Biochemist: The target is the molybdopterin synthase subunit MoaD from Alphaproteobacteria: MKVKFHTWLKTKTGCAEEDIDRPADVRTIADLTGFLAERHAEAAPLFAMPQALRYVIDRRYVDADHELSPSDVVEIYPPVTGG

The starting nanobody is: EVQLVESGGGLVQPGGSLRLSCAASGFTDFPYGFIHWVRRAPGKGEELVARVFPFDGRTYYADSVKGRFTISADISKNTAYLQMNSLRVEDTAVYYCARRKRGARSMSYSRENFHWGQGTLVTVSS

Here is the predicted structure of the unmutated complex.
């Protein structure tokens, strides 16, 4: 699967995208964000709060409980600030 | 330096219960990484049993233990727990606490990608 980091989130992760060899226990977006917190220390507080992020798969917004498919491309956007 | 220390293993009859503890030390980021329980039965490879993300308590359980085992974490003590109920003979194994290294490039459960404790033996026998 592939993950893309949008706007200022990619500054926190240090990359715009990465390929992930997803193990069976990474079933939902919430599982994935826990792994991303481990992998991206500077973004860890954001990935620790998956409900604050926005996720897009196949041009549709999905929530953190969404079950992943093996070929998914997950696009992640940071929280929108109130201004 | 980081360290993981397991405790709580022992001998128990089928249907019994045990509670394992994993005390973590040296981690500055304890809430932001999964703590895993992995087991090794004689003649078998490593099997992921459960994991917890301490910050918000999100979990995963192997199908073989769902409904019987409960994993939790206490951030204030840097400790994770595995409550094992309704134990079966096939649960006999050495149980290891593990946490992914920050520099690991893969999500795989290979030994070089994780910090491991020394393990605690659980024997389920009538």
């Amino acid at each position: 699967m592939k993950v893309k980091f949008h706007t200022w989130l990619k500054t926190k992760t240090g990359c715009a995208e990465e390929d992930i060899d997803r193990p069976a226990d990474v079933r939902t977006i919430a599982d994935l964000t826990g792994f991303l917190a481990e992998r991206h220390a500077e973004a860890a507080p954001l990935f620790a709060m998956p409900q604050a992020l926005r996720y897009v798969i196949d041009r549709r917004y999905v929530d953190a409980d969404h079950e992943l498919s093996p070929s998914d491309v997950v696009e992640i956007y940071p929280p929108v600030t109130g201004g | 330096e980081v360290q993981l220390v397991e405790s709580g293993g022992g001998l128990v009859q089928p249907g019994g219960s045990l509670r394992l503890s994993c005390a973590a030390s040296g981690f500055t980021d304890f809430p932001y990484g999964f703590i895993h329980w992995v087991r090794r039965a004689p003649g078998k490879g490593e099997e992921l049993v459960a994991r917890v993300f301490p910050f918000d308590g999100r979990t995963y359980y192997a199908d073989s233990v769902k409904g019987r085992f409960t994993i939790s974490a206490d951030i204030s003590k840097n400790t994770a727990y595995l409550q094992m109920n309704s134990l079966r003979v096939e649960d006999t194994a050495v149980y290891y606490c593990a946490r992914r290294k920050r520099g690991a490039r893969s999500m795989s459960y290979s030994r070089e990608n994780f910090h491991w404790g020394q393990g605690t033996l659980v024997t389920v026998s009538s």

Structural biologist: All the structures here are computed, so every effect on binding is a prediction, not a measurement.

Biochemist: Numbering sequentially along each chain, what does p.Arg100Pro in the binder's CDR3 do?

Structural biologist: By the model, it makes binding far less likely, so the starting design remains our template. Arg100 lies against target Phe35 and forms a salt bridge with target Glu38. Proline has neither the charge nor the reach, and it constrains the backbone, which may be why no reliable complex emerges.

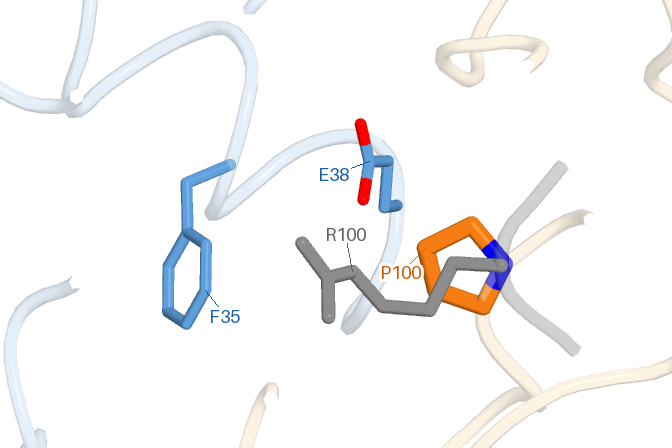
Binder p.Arg100Pro, with the old side chain in gray, the new one in orange, and target Phe35 and Glu38 in blue. Here and below, any dashes link polar atoms that lie close in one sampled model; a bond that most other predictions lack is treated as absent in the text.

Biochemist: And p.Arg105Tyr, further along that loop?

Structural biologist: That variant is predicted to be less likely to bind and is dropped. Arg105 makes a backbone hydrogen bond to target Arg39, whereas tyrosine rests against target Asp21 and Arg39. Binder Tyr109 also loses its hydrogen bond and packing with target Asp25, so accommodating the ring may disturb the loop.

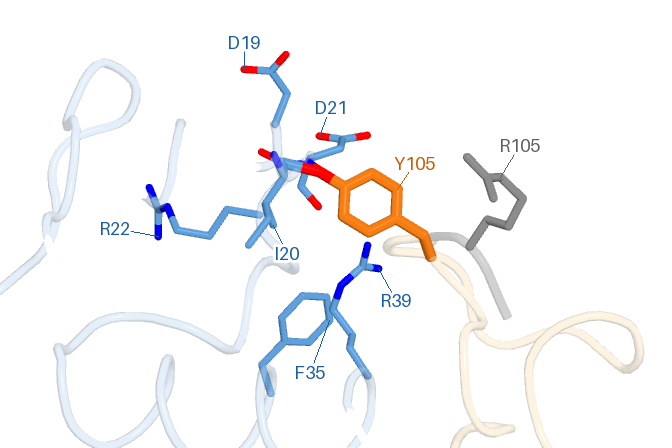
Binder p.Arg105Tyr with target Asp21, Arg39 and nearby residues.

Biochemist: What about p.Tyr32Arg + p.Phe34Met in CDR1?

Structural biologist: Binding becomes far less likely in the model, and the template stands. Tyr32 covers target Ala44, Pro45 and Ala48, while Phe34 meets target Gly34 and Glu38. The variant cannot be placed with confidence. Flexible chains may cover this helical surface less well than rings, but neither substitution can be blamed alone.

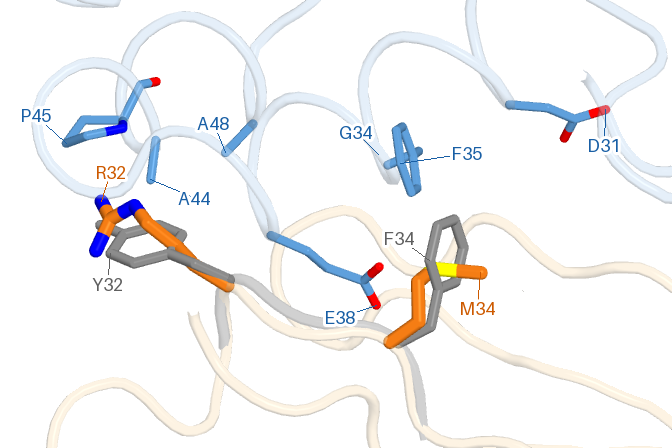
Binder p.Tyr32Arg + p.Phe34Met laid onto the template's pose, with target Gly34, Glu38, Ala44, Pro45 and Ala48.

Biochemist: How does p.Tyr32Ile fare?

Structural biologist: The model finds it about as likely to bind as the template, which stays. Isoleucine still touches target Ala44 and Ala48, though not Pro45. In CDR3, a backbone hydrogen bond from Gly103 to target Glu38 appears as one from Ala104 to target Arg39 disappears. A nonpolar side chain seems sufficient for this small hydrophobic patch.

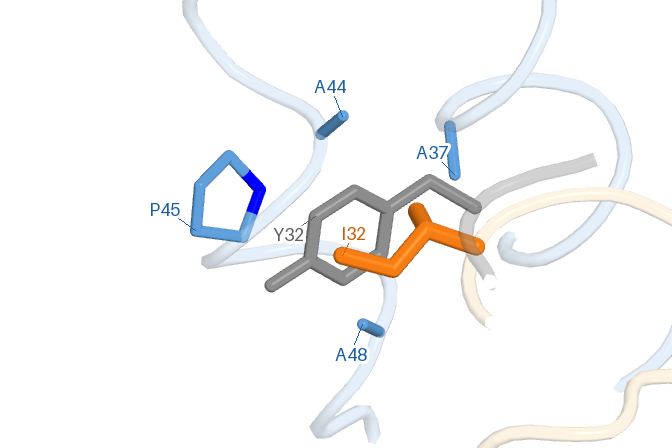
Binder p.Tyr32Ile beside target Ala37, Ala44, Pro45 and Ala48.

Biochemist: What happens with p.Phe34Tyr?

Structural biologist: This design is more likely to bind, by the model, and becomes the template. Tyr34 keeps the contact with target Gly34 and the backbone hydrogen bond to target Glu38, and adds a hydrogen bond to the backbone of target Asp31. The new hydroxyl probably anchors the ring, outweighing some lost packing, including that of binder Tyr109 against target Asp25.

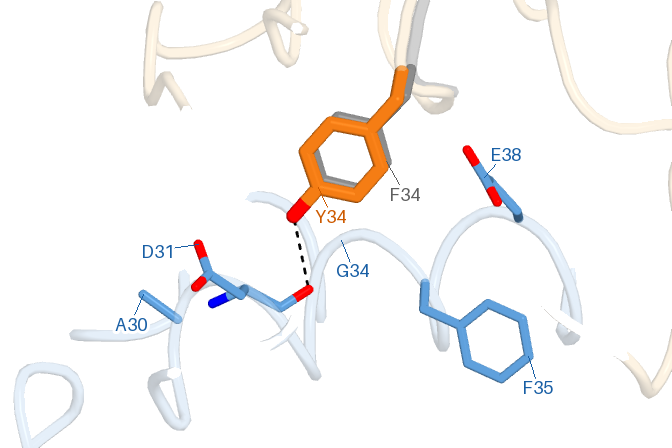
Binder p.Phe34Tyr with target Asp31, Gly34, Phe35 and Glu38.

Biochemist: The next step is p.Tyr34Leu + p.Phe55Tyr, spanning CDR1 and CDR2.

Structural biologist: Predicted binding is far less likely, so neither is kept. No dependable arrangement is found. Leucine cannot supply Tyr34's hydroxyl bond, and Phe55, which sits against target Ala48 and Met49, gains a polar group in nonpolar surroundings. Either could contribute.

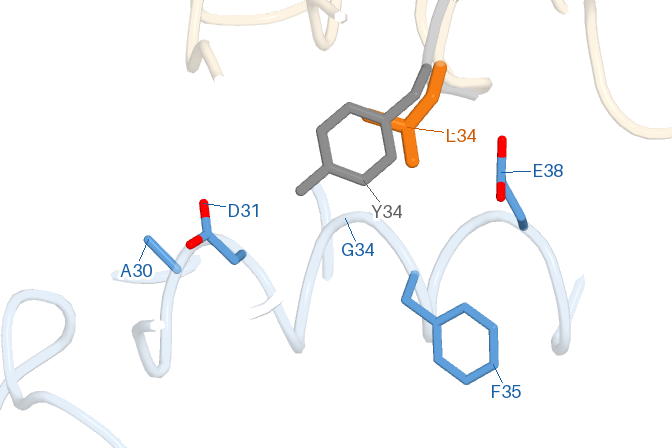
Binder p.Tyr34Leu, one substitution of the pair, with target Asp31, Gly34 and Glu38.

Biochemist: And p.Arg51Gly + p.Arg100Lys?

Structural biologist: The model makes this pair far less likely to bind, leaving the template unchanged. Arg51 in CDR2 forms salt bridges with target Asp25 and Asp31 and hydrogen bonds to the Asp25 backbone, all beyond glycine's reach. Lysine keeps Arg100's charge but lacks its flat, branched tip. The docking is too uncertain to interpret, and the two effects cannot be separated.

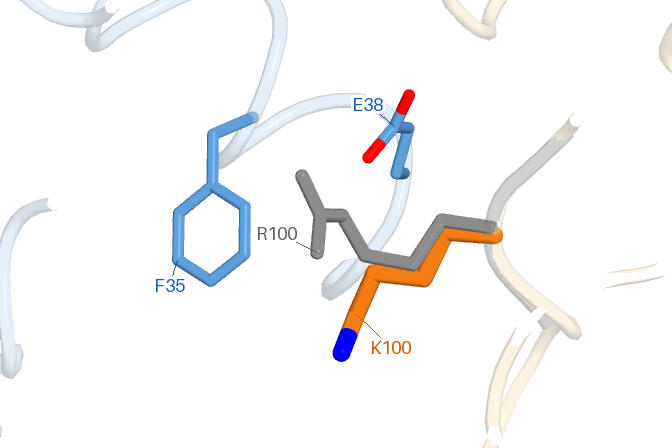
Binder p.Arg100Lys, with the variant laid onto the template's pose, beside target Phe35 and Glu38.

Biochemist: What does p.Arg58Asn do in CDR2?

Structural biologist: It leaves the nanobody far less likely to bind in the prediction, and is set aside. Arg58 hydrogen bonds to target Thr33 and the backbones of target Ala30 and Ala48, while leaning on target Pro50. Asparagine is probably too short to span those sites by itself, and no convincing complex forms.

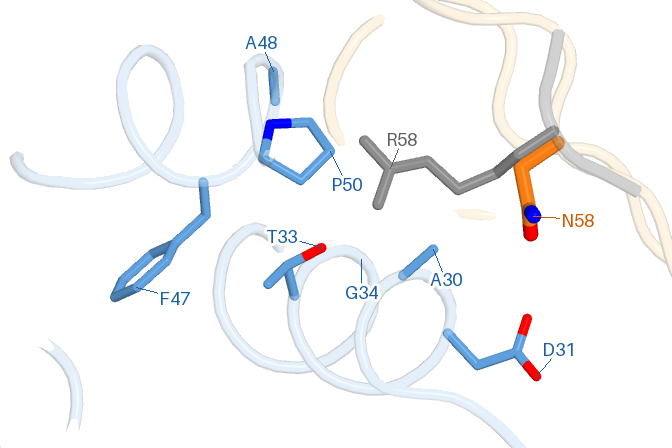
Binder p.Arg58Asn among target Ala30, Thr33, Ala48 and Pro50.

Biochemist: How about p.Phe53Arg, in the same loop?

Structural biologist: That is also far less likely to bind, by the model, so Phe53 stays. Its ring lies over target Gly34, Ala37 and Ala48, small helix residues that offer a nonpolar surface. Arginine would probably bury a charge there without a partner, although the variant's placement is unresolved.

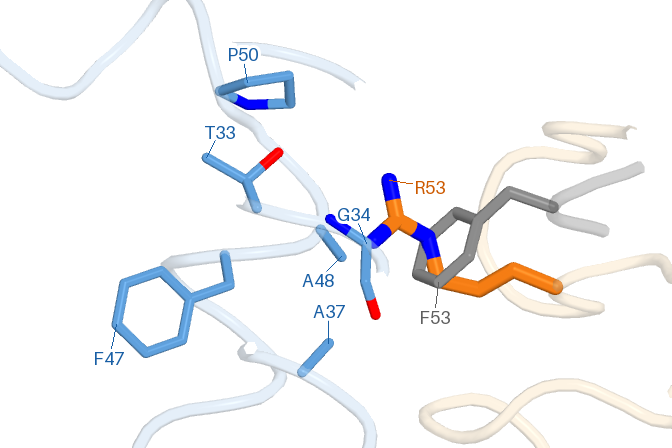
Binder p.Phe53Arg with target Gly34, Ala37 and Ala48.

Biochemist: What comes of p.Arg100Ser?

Structural biologist: The modelled likelihood of binding falls sharply, and the template keeps arginine. Serine still touches target Glu38, but the salt bridge and the contact with target Phe35 are gone. A new backbone hydrogen bond between binder Tyr32 and target Glu38 apparently cannot compensate. Together with proline, this suggests that the position needs length and positive charge.

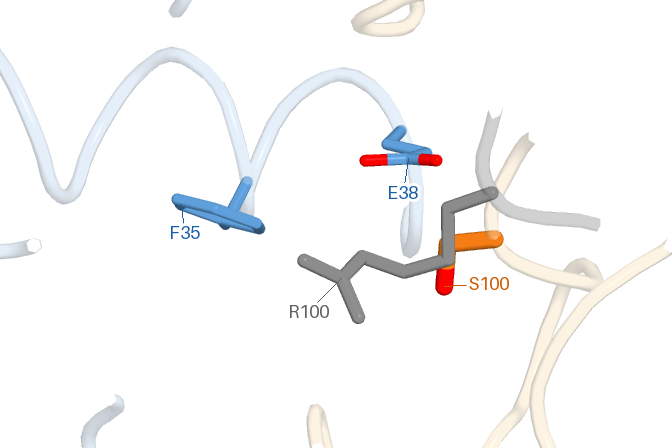
Binder p.Arg100Ser beside target Phe35 and Glu38.

Biochemist: And p.Tyr34Leu on its own?

Structural biologist: Far less likely to bind, according to the model, and not retained. With no trustworthy complex, I can only infer that leucine lacks both the flat face for target Gly34 and the hydroxyl for target Asp31. This substitution suffices to account for the earlier result with p.Phe55Tyr, whose own effect remains unknown.

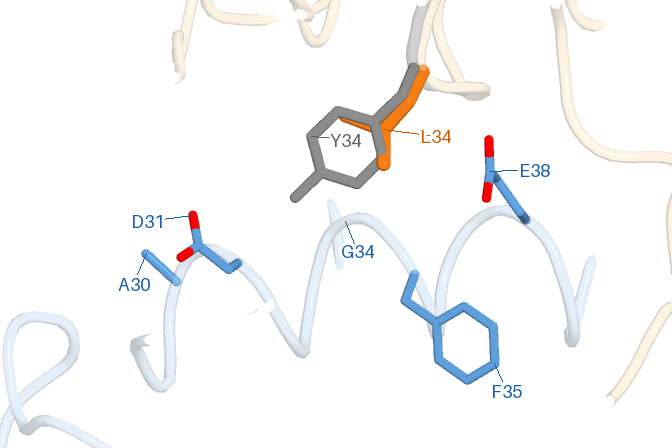
Binder p.Tyr34Leu with target Ala30, Asp31, Gly34, Phe35 and Glu38.

Biochemist: Where does p.Tyr32Phe + p.Arg100Tyr land?

Structural biologist: It is predicted to be far less likely to bind, so the template holds. No clear binding mode appears. Phenylalanine should still suit target Ala44, Pro45 and Ala48, whereas tyrosine cannot replace the salt bridge to target Glu38. That makes position 100 the likelier cause, though this step does not isolate it.

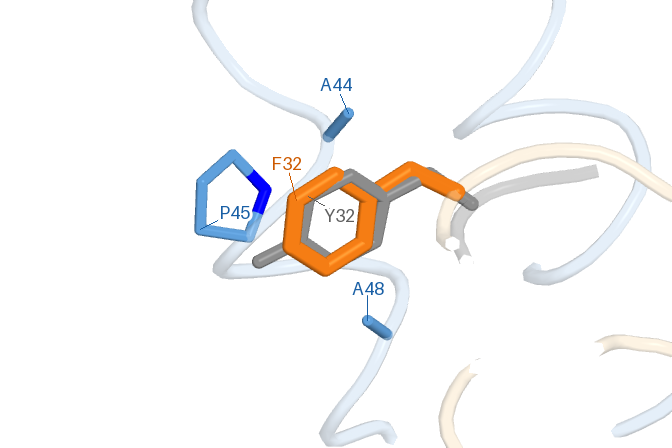
Binder p.Tyr32Phe beside target Ala44, Pro45 and Ala48.

Biochemist: What about p.Arg58Asn + p.Arg102Leu?

Structural biologist: Again the model rates binding far less likely, and the pair is dropped. Arg102 in CDR3 only grazes target Glu38 and Ala41. The variant has no credible docking, as with p.Arg58Asn alone, so leucine evidently does not make up for removing Arg58's hydrogen bonds.

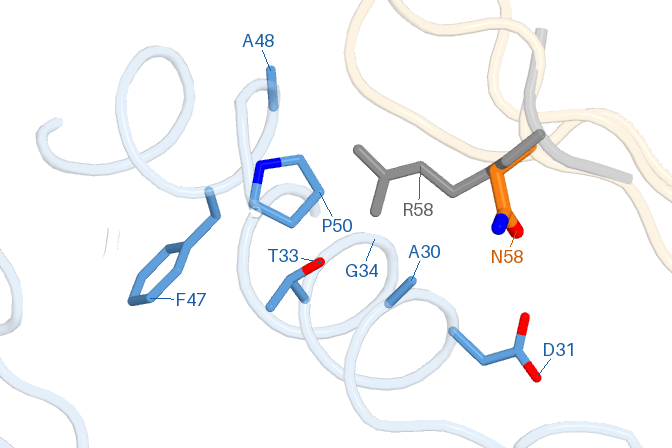
Binder p.Arg58Asn, with the variant laid onto the template's pose, near target Ala30, Thr33, Ala48 and Pro50.

Biochemist: And p.Arg105Lys + p.Met107Lys, both in CDR3?

Structural biologist: By the model, this variant is far more likely to bind, and it becomes the template. Arg105 only brushes target Arg39 in the preceding template, and Lys105 has no consistent partner. Met107 lies against target Pro23 and Phe35; Lys107 keeps Pro23 and gains packing and a backbone hydrogen bond with target Asp21. Binder Tyr34 and Arg51 also settle against target Glu38 and Asp25, respectively. A positive charge plausibly suits this acidic target loop, but the gain belongs to the pair.

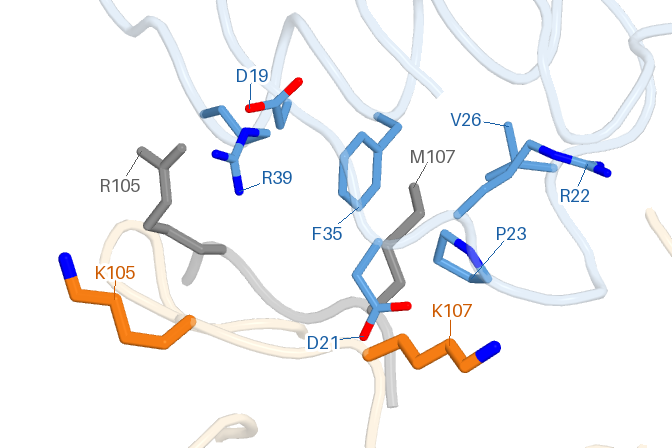
Binder p.Arg105Lys + p.Met107Lys with target Asp21, Pro23, Phe35 and Arg39.

Biochemist: How does p.Tyr34Asn + p.Arg58Leu compare?

Structural biologist: Its computed chance of binding is far lower, so neither carries forward. Tyr34 now contacts target Asp31, Gly34, Phe35 and Glu38, a stretch asparagine is probably too small to cover. Leucine's side chain cannot make Arg58's hydrogen bonds to target Ala30, Thr33 and Ala48. Both losses may matter, but the complex is too uncertain to say.

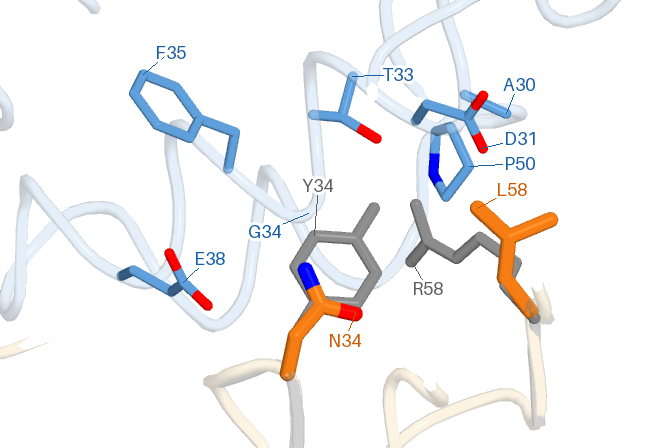
Binder p.Tyr34Asn + p.Arg58Leu laid onto the template's pose, with target Ala30, Asp31, Thr33, Gly34 and Glu38.

Biochemist: What follows from p.Gly33Ile + p.Arg100Tyr?

Structural biologist: A design far less likely to bind in the model, so the template is unchanged. Gly33 in CDR1 makes only glancing contact with target Glu38, and isoleucine might crowd that spot or strain the loop. Tyrosine again removes Arg100's charge beside the same glutamate. No reliable fit emerges, and the share of each is unknown.

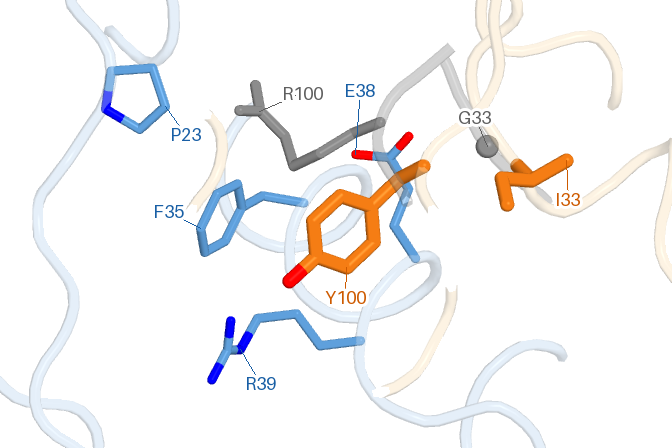
Binder p.Gly33Ile + p.Arg100Tyr with target Pro23, Phe35, Glu38 and Arg39.

Biochemist: And p.Asp56Asn + p.Arg58Asn in CDR2?

Structural biologist: Binding is more likely, by the model, and both enter the template. Asp56 hardly reaches target Ala48, but Asn56 hydrogen bonds to its backbone. Asn58 gives up arginine's contacts and bonds to target Asp31. Elsewhere, binder Tyr34 loses contact with target Phe35, and Lys107 loses its backbone bond to target Asp21. Since p.Arg58Asn fares badly in an earlier template, context seems decisive. Unlike aspartate, asparagine has a side chain that donates hydrogen bonds, so Asn56 may take over Arg58's hold on target Ala48. The intervening CDR3 substitutions could also contribute.

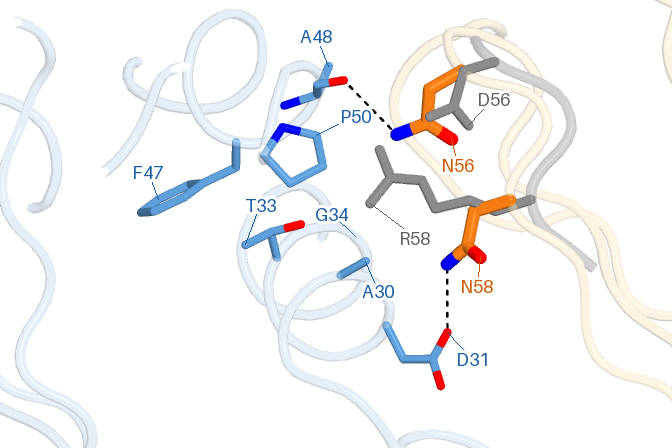
Binder p.Asp56Asn + p.Arg58Asn with target Ala30, Asp31, Thr33, Ala48 and Pro50.

Biochemist: Which design comes out best overall?

Structural biologist: The one carrying p.Phe34Tyr + p.Asp56Asn + p.Arg58Asn + p.Arg105Lys + p.Met107Lys. It is predicted to be far more likely to bind than the start, with a confidently modelled interface. Its sequence is: EVQLVESGGGLVQPGGSLRLSCAASGFTDFPYGYIHWVRRAPGKGEELVARVFPFNGNTYYADSVKGRFTISADISKNTAYLQMNSLRVEDTAVYYCARRKRGAKSKSYSRENFHWGQGTLVTVSS

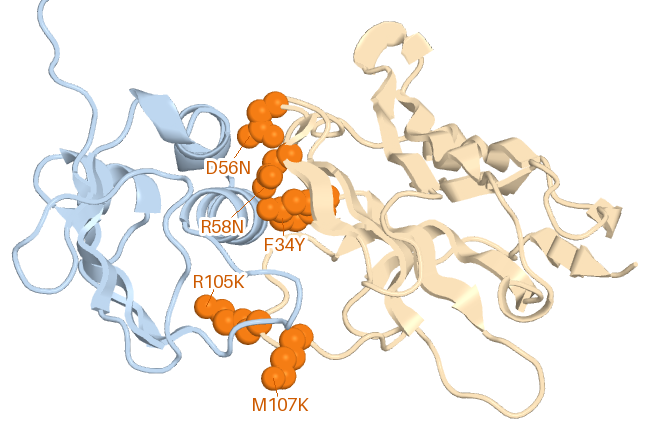
The whole final complex, with the target in pale blue, the binder in pale orange, and side chains that differ from the start as orange spheres.

Biochemist: So what does this target want from a binder?

Structural biologist: The predictions favor positive side chains facing its acidic residues. In the final complex, binder Arg51 forms salt bridges with target Asp25 and Asp31, Arg100 with target Glu38, and Lys107 with target Asp21. They also favor rings over the small residues of the target's helices: binder Phe53, Phe55 and Tyr34, whose hydroxyl reaches the target backbone. Binder position 32 accepts either tyrosine or isoleucine. CDR2 appears to need a hydrogen bond donor for the backbone of target Ala48, either Arg58 or Asn56 accompanied by Asn58.

The predictions argue against replacing binder Arg100, removing the ring at 34, putting arginine at 53 or tyrosine at 105, and shortening Arg58 without supplying another donor.